# A nanobody, a phenylalanine and a helical patch

A phenylalanine sits among acidic residues in the tail of a bacterial transposon-transfer assisting protein, offering a binder a broad, oily ring to gather around. That tail and a neighboring helical patch formed the site for this series of nanobody variants.

Target sequence: MSRFTVEETNLMCIYNVGSRTDLLSELSAMQKHLQSDETELLDLTKSVIDKLTDMNDTEFESISDELIGDFELIE

Starting nanobody: QLQLVESGGGLVQAGGSMRLSCAASGFISSYIMGWHRQAPGKQRELVAKIFVGVTDYDDSVKGRFTISRDNTKNTVYLQMNSLKVEDTAVYYCAAGDVLSPSGEIYWGQGTQVTVSS

Structure prediction before any mutation:
Amino acid sequence: MSRFTVEETNLMCIYNVGSRTDLLSELSAMQKHLQSDETELLDLTKSVIDKLTDMNDTEFESISDELIGDFELIE
Amino acid sequence: QLQLVESGGGLVQAGGSMRLSCAASGFISSYIMGWHRQAPGKQRELVAKIFVGVTDYDDSVKGRFTISRDNTKNTVYLQMNSLKVEDTAVYYCAAGDVLSPSGEIYWGQGTQVTVSS
Repeated sequence: MSRFTVEETNLMCIYNVGSRTDLLSELSAMQKHLQSDETELLDLTKSVIDKLTDMNDTEFESISDELIGDFELIE
Repeated sequence: QLQLVESGGGLVQAGGSMRLSCAASGFISSYIMGWHRQAPGKQRELVAKIFVGVTDYDDSVKGRFTISRDNTKNTVYLQMNSLKVEDTAVYYCAAGDVLSPSGEIYWGQGTQVTVSS
């Protein structure tokens, strides 16, 4: 949580995948669909990809349970 | 802010199909969009969500419901097939701007779906 901004957390919560590698794959695939004028989403996506690349799988697993965004609204 | 208006609900027989639409008042390209539902006496639950080519579904509807979006029309759809009585609920369109630091979620007024046996 503290390593990522709110917007970065919002983006990661969308994909809700179980591993750092899977999340990187989803983000990389989504990045290809962004148009060149979507600069804010492009920048945000690159920032998240860079941070995930710089962490190991164990660090990711320690925060993955906390990546449940408000959009899920369970309970 | 962003306004969402659902349409397409109504009465349908079990085993039937129905398509819900959600029209947004502005561009939704940076938004996660989804459908939630609330049955009487139950908590509101996420049914399906979509963002930039990624969809996800609650296990109870997987294989029966399909979410889609048309950014040029600022509209999100929920195609519901093989409907069951337990799908009876008010269905709400929801939107969250991924770029918003507030994390605010916008909601529509809801559309009733009633599945009769």

Every structure here, and every gain, loss or tie, was computed rather than measured. Residues are numbered sequentially along each chain, without antibody numbering conventions.

At the start, the target's phenylalanine, F71, was surrounded by binder residues I32, H36, L46, A94 and I105. On the helices, the binder's F51 and V98 covered target L11 and I14. Each step edited the working design, meaning the best so far, and only improvements were carried forward.

## The edges of the helical patch

Step 1 made the edit D97A in CDR3, and the predicted effect was negative. The aspartate had only grazed target N10, yet the alanine variant could not be placed reliably. So faint a contact does not explain the loss, though D97 may have supported its own loop.

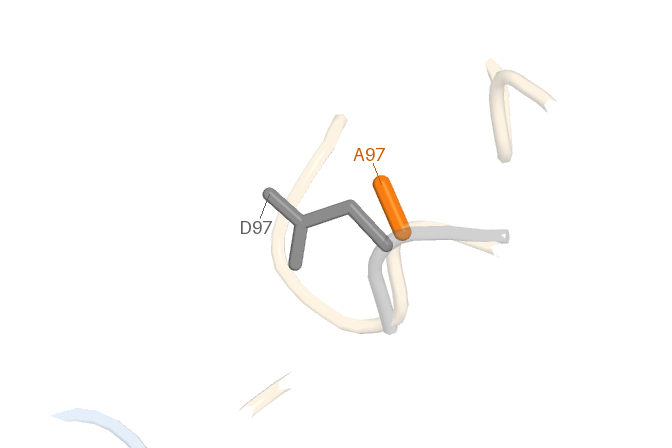
D97A, with the old side chain gray and the new one orange; target residues, blue in other close-ups, are too distant to appear. Only one of the repeated predictions is pictured each time, with dashes for its possible hydrogen bonds; the discussion ignores those that don't recur across predictions.

In step 2, S29I in CDR1 left predicted binding about the same and was not kept. Serine had skirted target E38 and L41, while isoleucine rested against E38. Any benefit may have been offset elsewhere, since binder H36 lost its hydrogen bond to the target's F71 backbone and binder K49 its salt bridge to E72.

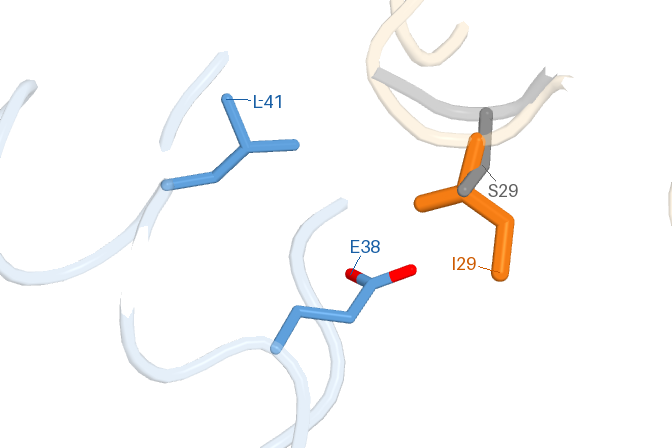
S29I beside target E38 and L41.

Step 3 paired S29N with F51W in CDR2 and was expected to hurt binding. F51 had lain against target L11, I14 and M30, and the variant had no dependable pose. The larger ring may have fitted poorly, but its effect cannot be separated from the asparagine's.

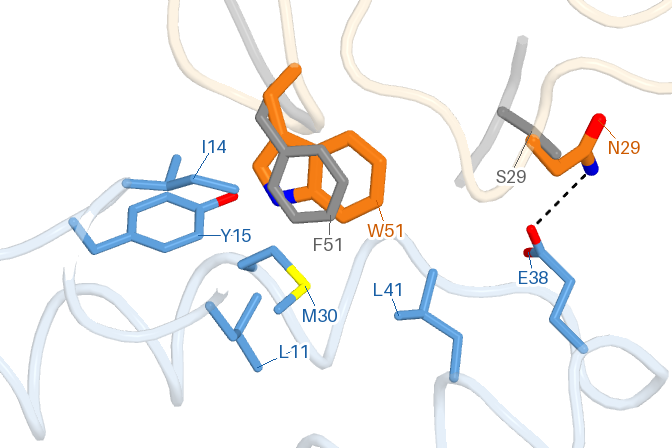
F51W and S29N with target L11, I14, Y15, M30, E38 and L41.

## Around the target's F71 and I14

Step 4 combined I32L in CDR1 with G96R in CDR3. The predicted effect was positive, and both entered the working design. Leucine preserved the contacts with target I14 and F71, while arginine leaned on the F71 ring, which glycine had hardly reached. Binder P101 also met target V6. Fuller coverage of the ring is a plausible reason, although neither edit was tried alone.

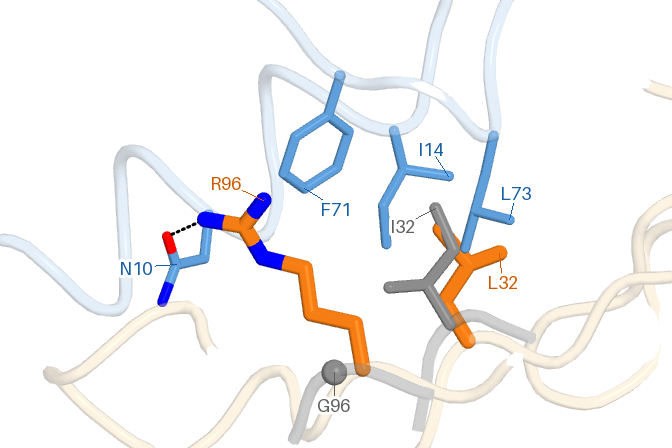
I32L and G96R near target N10, I14, F71 and L73.

K49Y in CDR2 and L99H in CDR3, in step 5, were predicted to impair binding severely. K49 had hydrogen-bonded to the backbone of target I14, and L99 had sat against target E40 and L41. No reliable pose emerged, so it is only an inference that rigid rings were poor substitutes for a flexible amine and a greasy leucine.

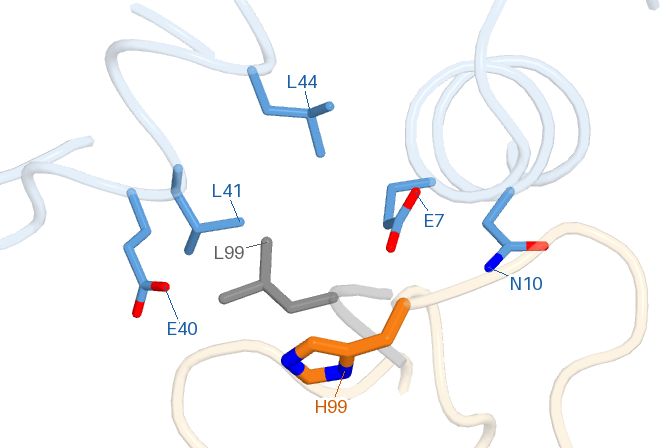
L99H, laid onto the earlier design's pose, among target E7, N10, E40, L41 and L44.

Step 6 tried R96K alone, which was predicted to improve binding and was kept. Lysine retained the contact with target F71 and added a salt bridge to D70. It seems suited to this tail, with a hydrocarbon stem for the ring and a positive tip for the acid. Binder V98, P101 and I105 also gained contacts with target N10, E7 and D70, respectively.

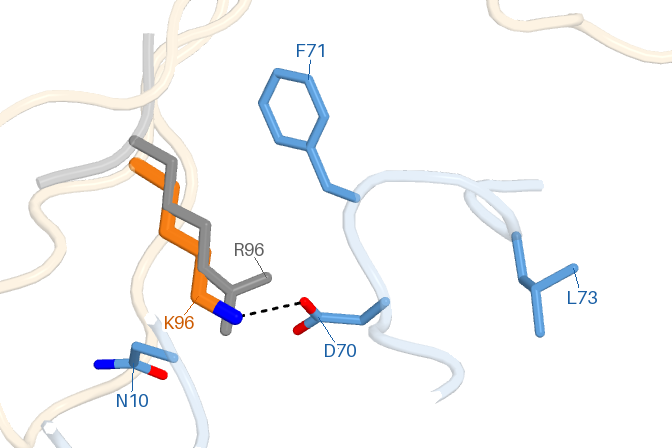
R96K with target N10, D70, F71 and L73.

For step 7, G53Y in CDR2 plus K96Y, the predicted effect was strongly negative. Where glycine had scarcely reached target H33, Y53 spread over A29, M30 and H33. Y96 still met target F71 and hydrogen-bonded to N10, but the D70 salt bridge was gone. The added surface may not have repaid the lost charge pairing.

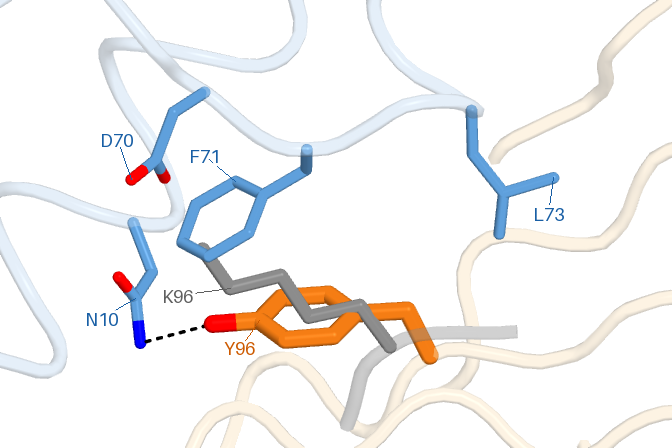
K96Y with target N10, D70, F71 and L73.

## The loops over the helices

Step 8 put L99N and S100Y into CDR3, a pair expected to hurt binding badly. Asparagine only brushed target E40 and L41, where leucine had nestled, and tyrosine lost the hydrogen bond from the S100 backbone to target N10. Binder K49 also let go of target I14 and E72, suggesting a disturbance beyond the edited loop.

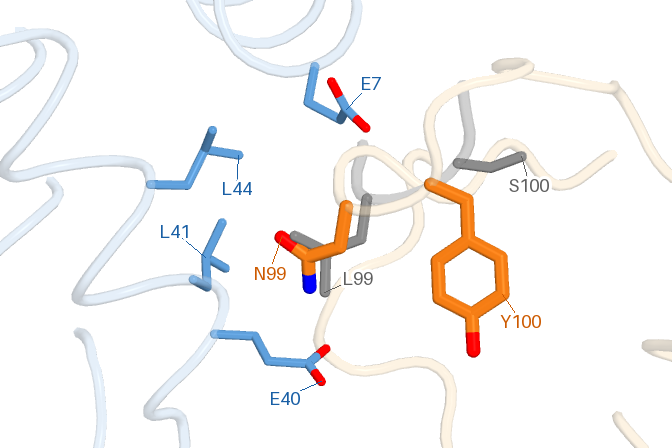
L99N and S100Y facing target E7, E40, L41 and L44.

S30G in CDR1 and P101M in CDR3 followed in step 9, with a large negative predicted effect. Glycine gave up most of serine's contact with target L41. Methionine kept proline's contact with target E7 but not V6, and the salt bridge from binder K49 to target E72 disappeared. Both edits add backbone freedom, which may have loosened the loops.

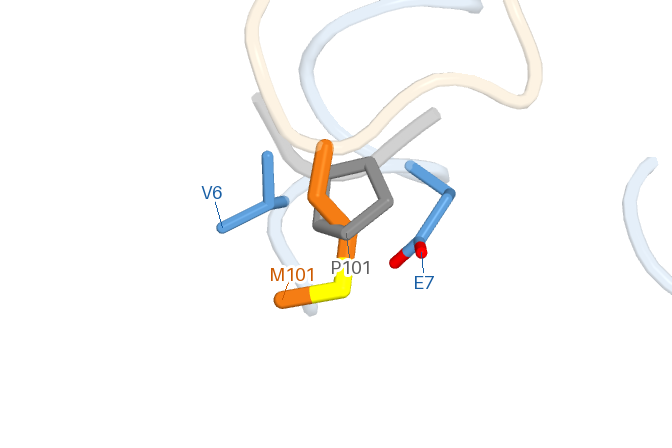
P101M next to target V6 and E7.

In step 10, F51L with L99Y was predicted to impair binding greatly. L51 held target I14 and gained Y15, but left L11, M30 and L41. Y99 added target L44 and a hydrogen bond to the L41 backbone, while binder V98 and S100 lost contacts at target N10. Thinner coverage of the hydrophobic patch may have outweighed the gains.

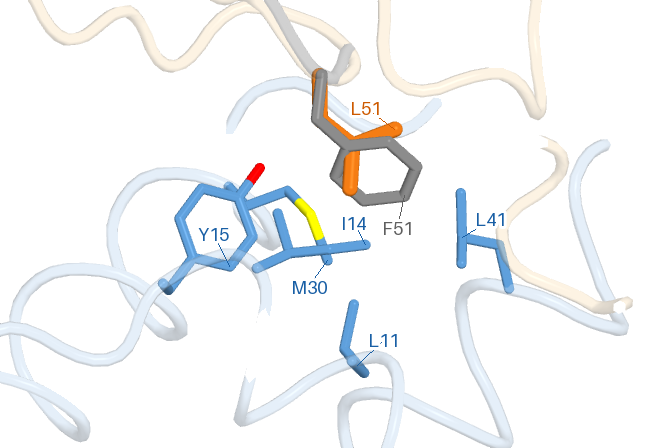
F51L against target L11, I14, Y15, M30 and L41.

Step 11, the single edit D97S, was expected to hurt binding substantially. Serine, like aspartate, lay at the fringe of target N10. Elsewhere, despite new contacts with target E38 and Y15, binder H36 lost target F71 and binder K49 its bond to I14. This points to an indirect role for D97.

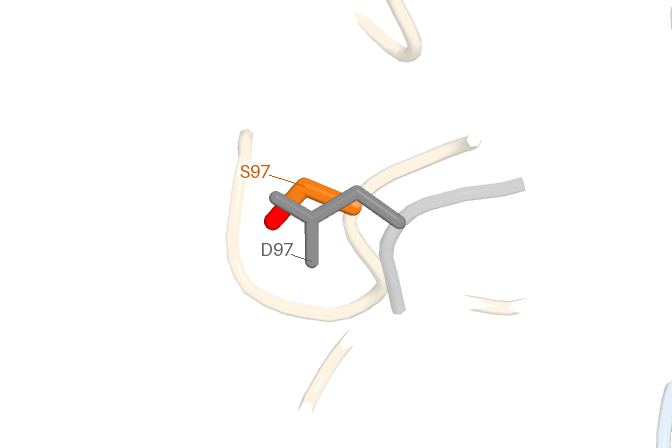
D97S, with no target residue near enough to draw.

Step 12 brought S30V and L99D, and the predicted effect was sharply negative. Valine kept serine's contact with target L41. Aspartate, however, replaced leucine's packing with a negative charge near target E7 and E40. Repulsion is a likely contributor, though the edits came together and binder H36 and K49 also lost polar contacts.

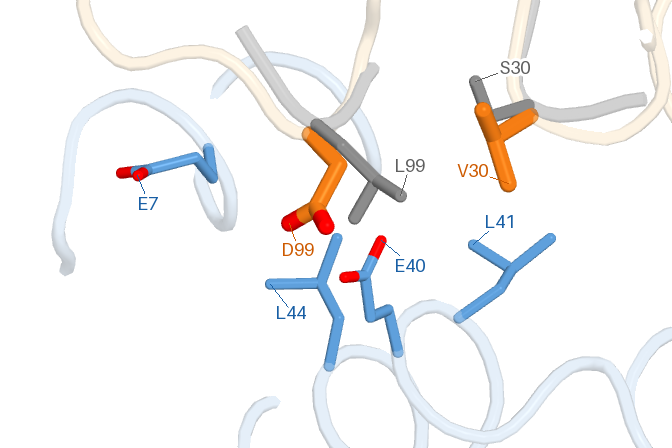
L99D and S30V near target E7, E40, L41 and L44.

## The loop bases beside F71

L32M, in step 13, was predicted to impair binding markedly. Methionine touched target I14 and F71 just as leucine had, so the contacts offer no explanation. A more flexible side chain may cost more to hold in place.

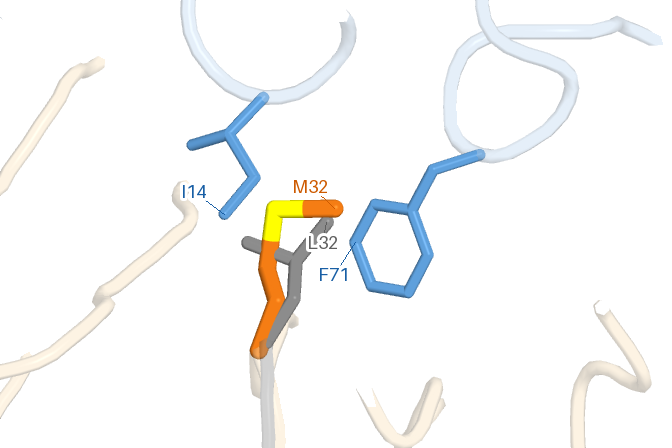
L32M beside target I14 and F71.

Step 14 made A95T in CDR3, which was expected to hurt. Neither residue did more than skim target F71. Binder V98 gained target I14, but binder P101 came away from V6 and E7, so extra bulk at the loop's base may have moved its tip.

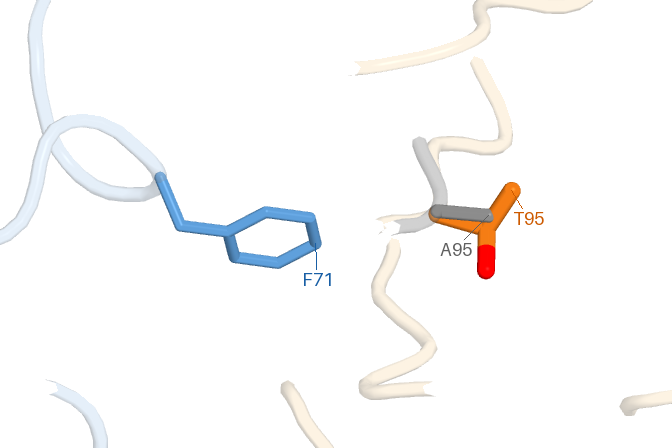
A95T and target F71.

With D97I in step 15, the predicted effect was heavily negative. Position 97 stayed marginal to target N10, but the binder shifted, its K49 losing the bond to target I14 and its F51 and V54 leaving target M30. Alanine, serine and isoleucine had all fallen short, consistent with aspartate helping to shape CDR3.

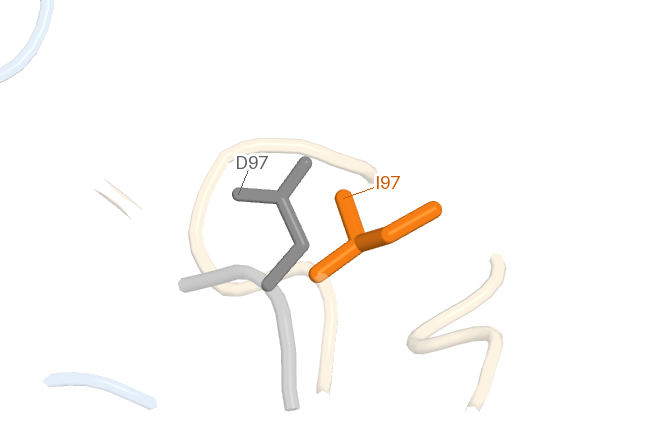
D97I, with no target residue within drawing distance.

## CDR2, CDR3 and the target's tail

Step 16 introduced G53T and P101T, which were expected to help binding and joined the working design. T53 turned glycine's faint approach to target H33 into real contact and hydrogen-bonded to Y15. T101 kept target V6 but released E7.

The pose also moved. Binder L32 traded target I14 for L73, binder H36 switched its hydrogen bond from the F71 backbone to that of L73, and binder S29 met target E38. The gain could reflect either threonine or the new seating.

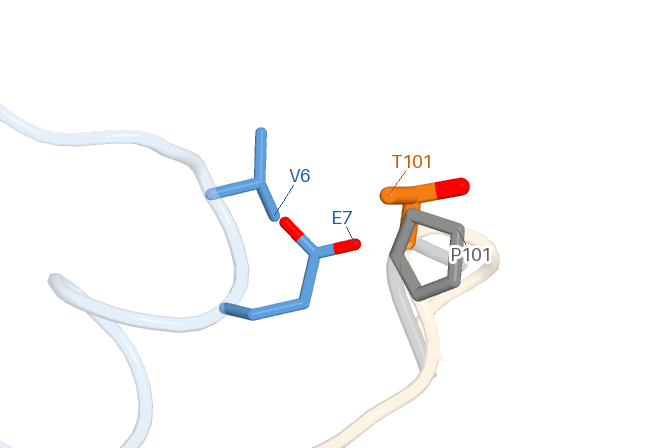
P101T beside target V6 and E7.

K96Y and V98K, in step 17, were predicted to impair binding severely. K96 had been lying against target F71 and bonding to the E72 backbone, whereas tyrosine met I74. V98 had engaged target N10, L11 and F71, whereas lysine reached V6. The pose shifted, and binder R44 lost its salt bridge to target E75. A charge probably suited valine's largely nonpolar niche poorly, though both edits may have mattered.

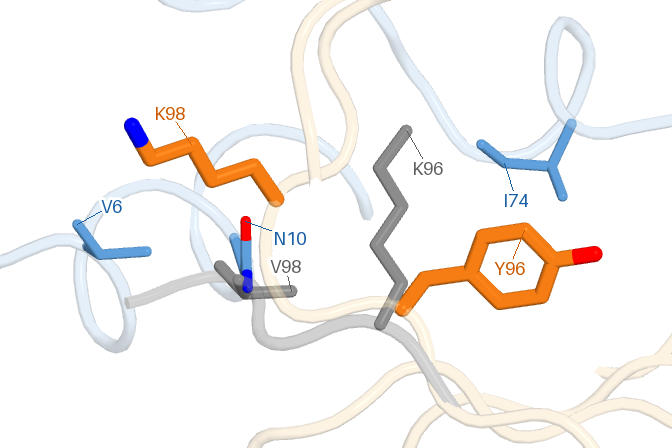
V98K and K96Y with target V6, N10 and I74, the old binder laid onto the new pose.

Step 18 tried L32T with A95H, for a strongly negative predicted effect. The shorter, more polar threonine retained target F71 but lost L73, which histidine, like alanine, hardly reached. Binder L99 also lost target L44. Poorer coverage of the tail or crowding at position 95 could be responsible.

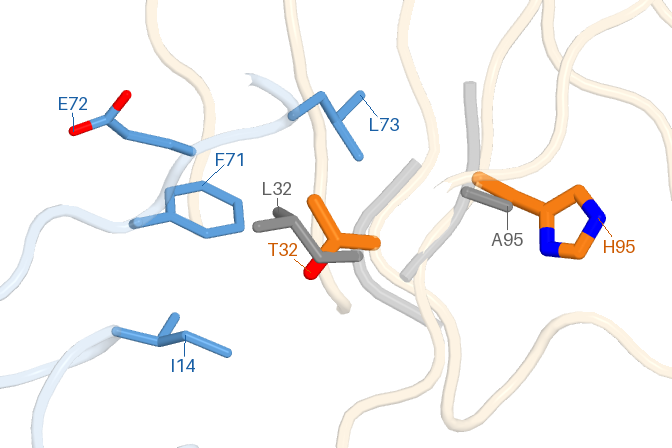
L32T and A95H near target I14, F71, E72 and L73.

Step 19 combined F51W and A95L and was expected to hurt binding. Tryptophan kept phenylalanine's target partners L11, I14, Y15 and L41, and position 95 remained at the edge of target L73. However, binder T53 and V54 lost their hold on target Y15, and binder V52 exchanged L34 for H33. The larger ring may have displaced its CDR2 neighbors.

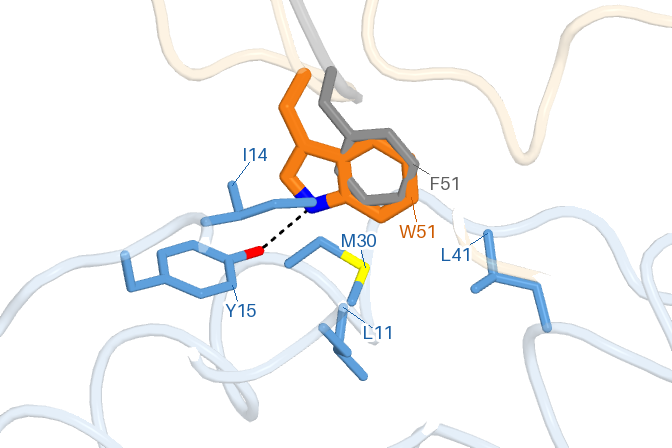
F51W against target L11, I14, Y15, M30 and L41.

## The whole interface

The best design overall came from step 16, carrying I32L, G53T, G96K and P101T relative to the start. Its predicted binding was far better than the starting nanobody's, and its interface was modelled with confidence.

Final sequence: QLQLVESGGGLVQAGGSMRLSCAASGFISSYLMGWHRQAPGKQRELVAKIFVTVTDYDDSVKGRFTISRDNTKNTVYLQMNSLKVEDTAVYYCAAKDVLSTSGEIYWGQGTQVTVSS

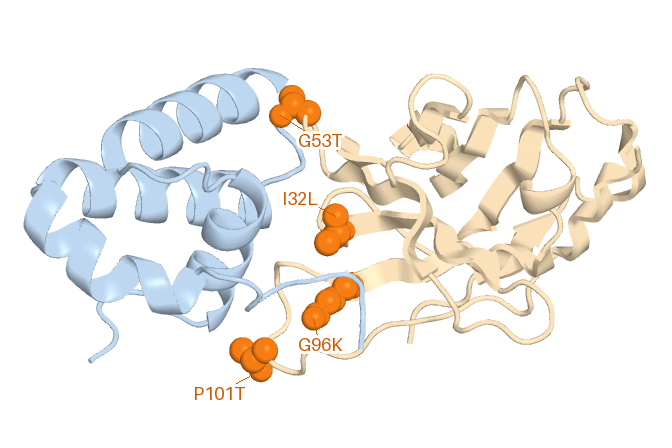
The final complex, with the target pale blue, the binder pale orange and side chains that differ from the start as orange spheres.

At the target's tail, the predictions favor nonpolar cover for F71 and L73, bordered by positive charge. On the binder, that means leucine at 32, supported by L46, A94 and I105, and lysine at 96, which outperformed arginine in a direct comparison. Binder K49 and R44 paired with target E72 and E75, while binder H36 held the tail's backbone.

On the helices, they favor the binder's F51 and V98 over the patch around target L11, leucine at 99, and a CDR3 backbone placed to hydrogen-bond with target N10. Threonines at binder positions 53 and 101 were favored as a pair.

The predictions argue against replacing the binder's D97 or enlarging A95, however little they touch the target. Less certainly, because the evidence came from paired edits, they also disfavor resizing F51, tyrosine at 96, a charge at 98, and an acid at 99 beside the target's E7 and E40.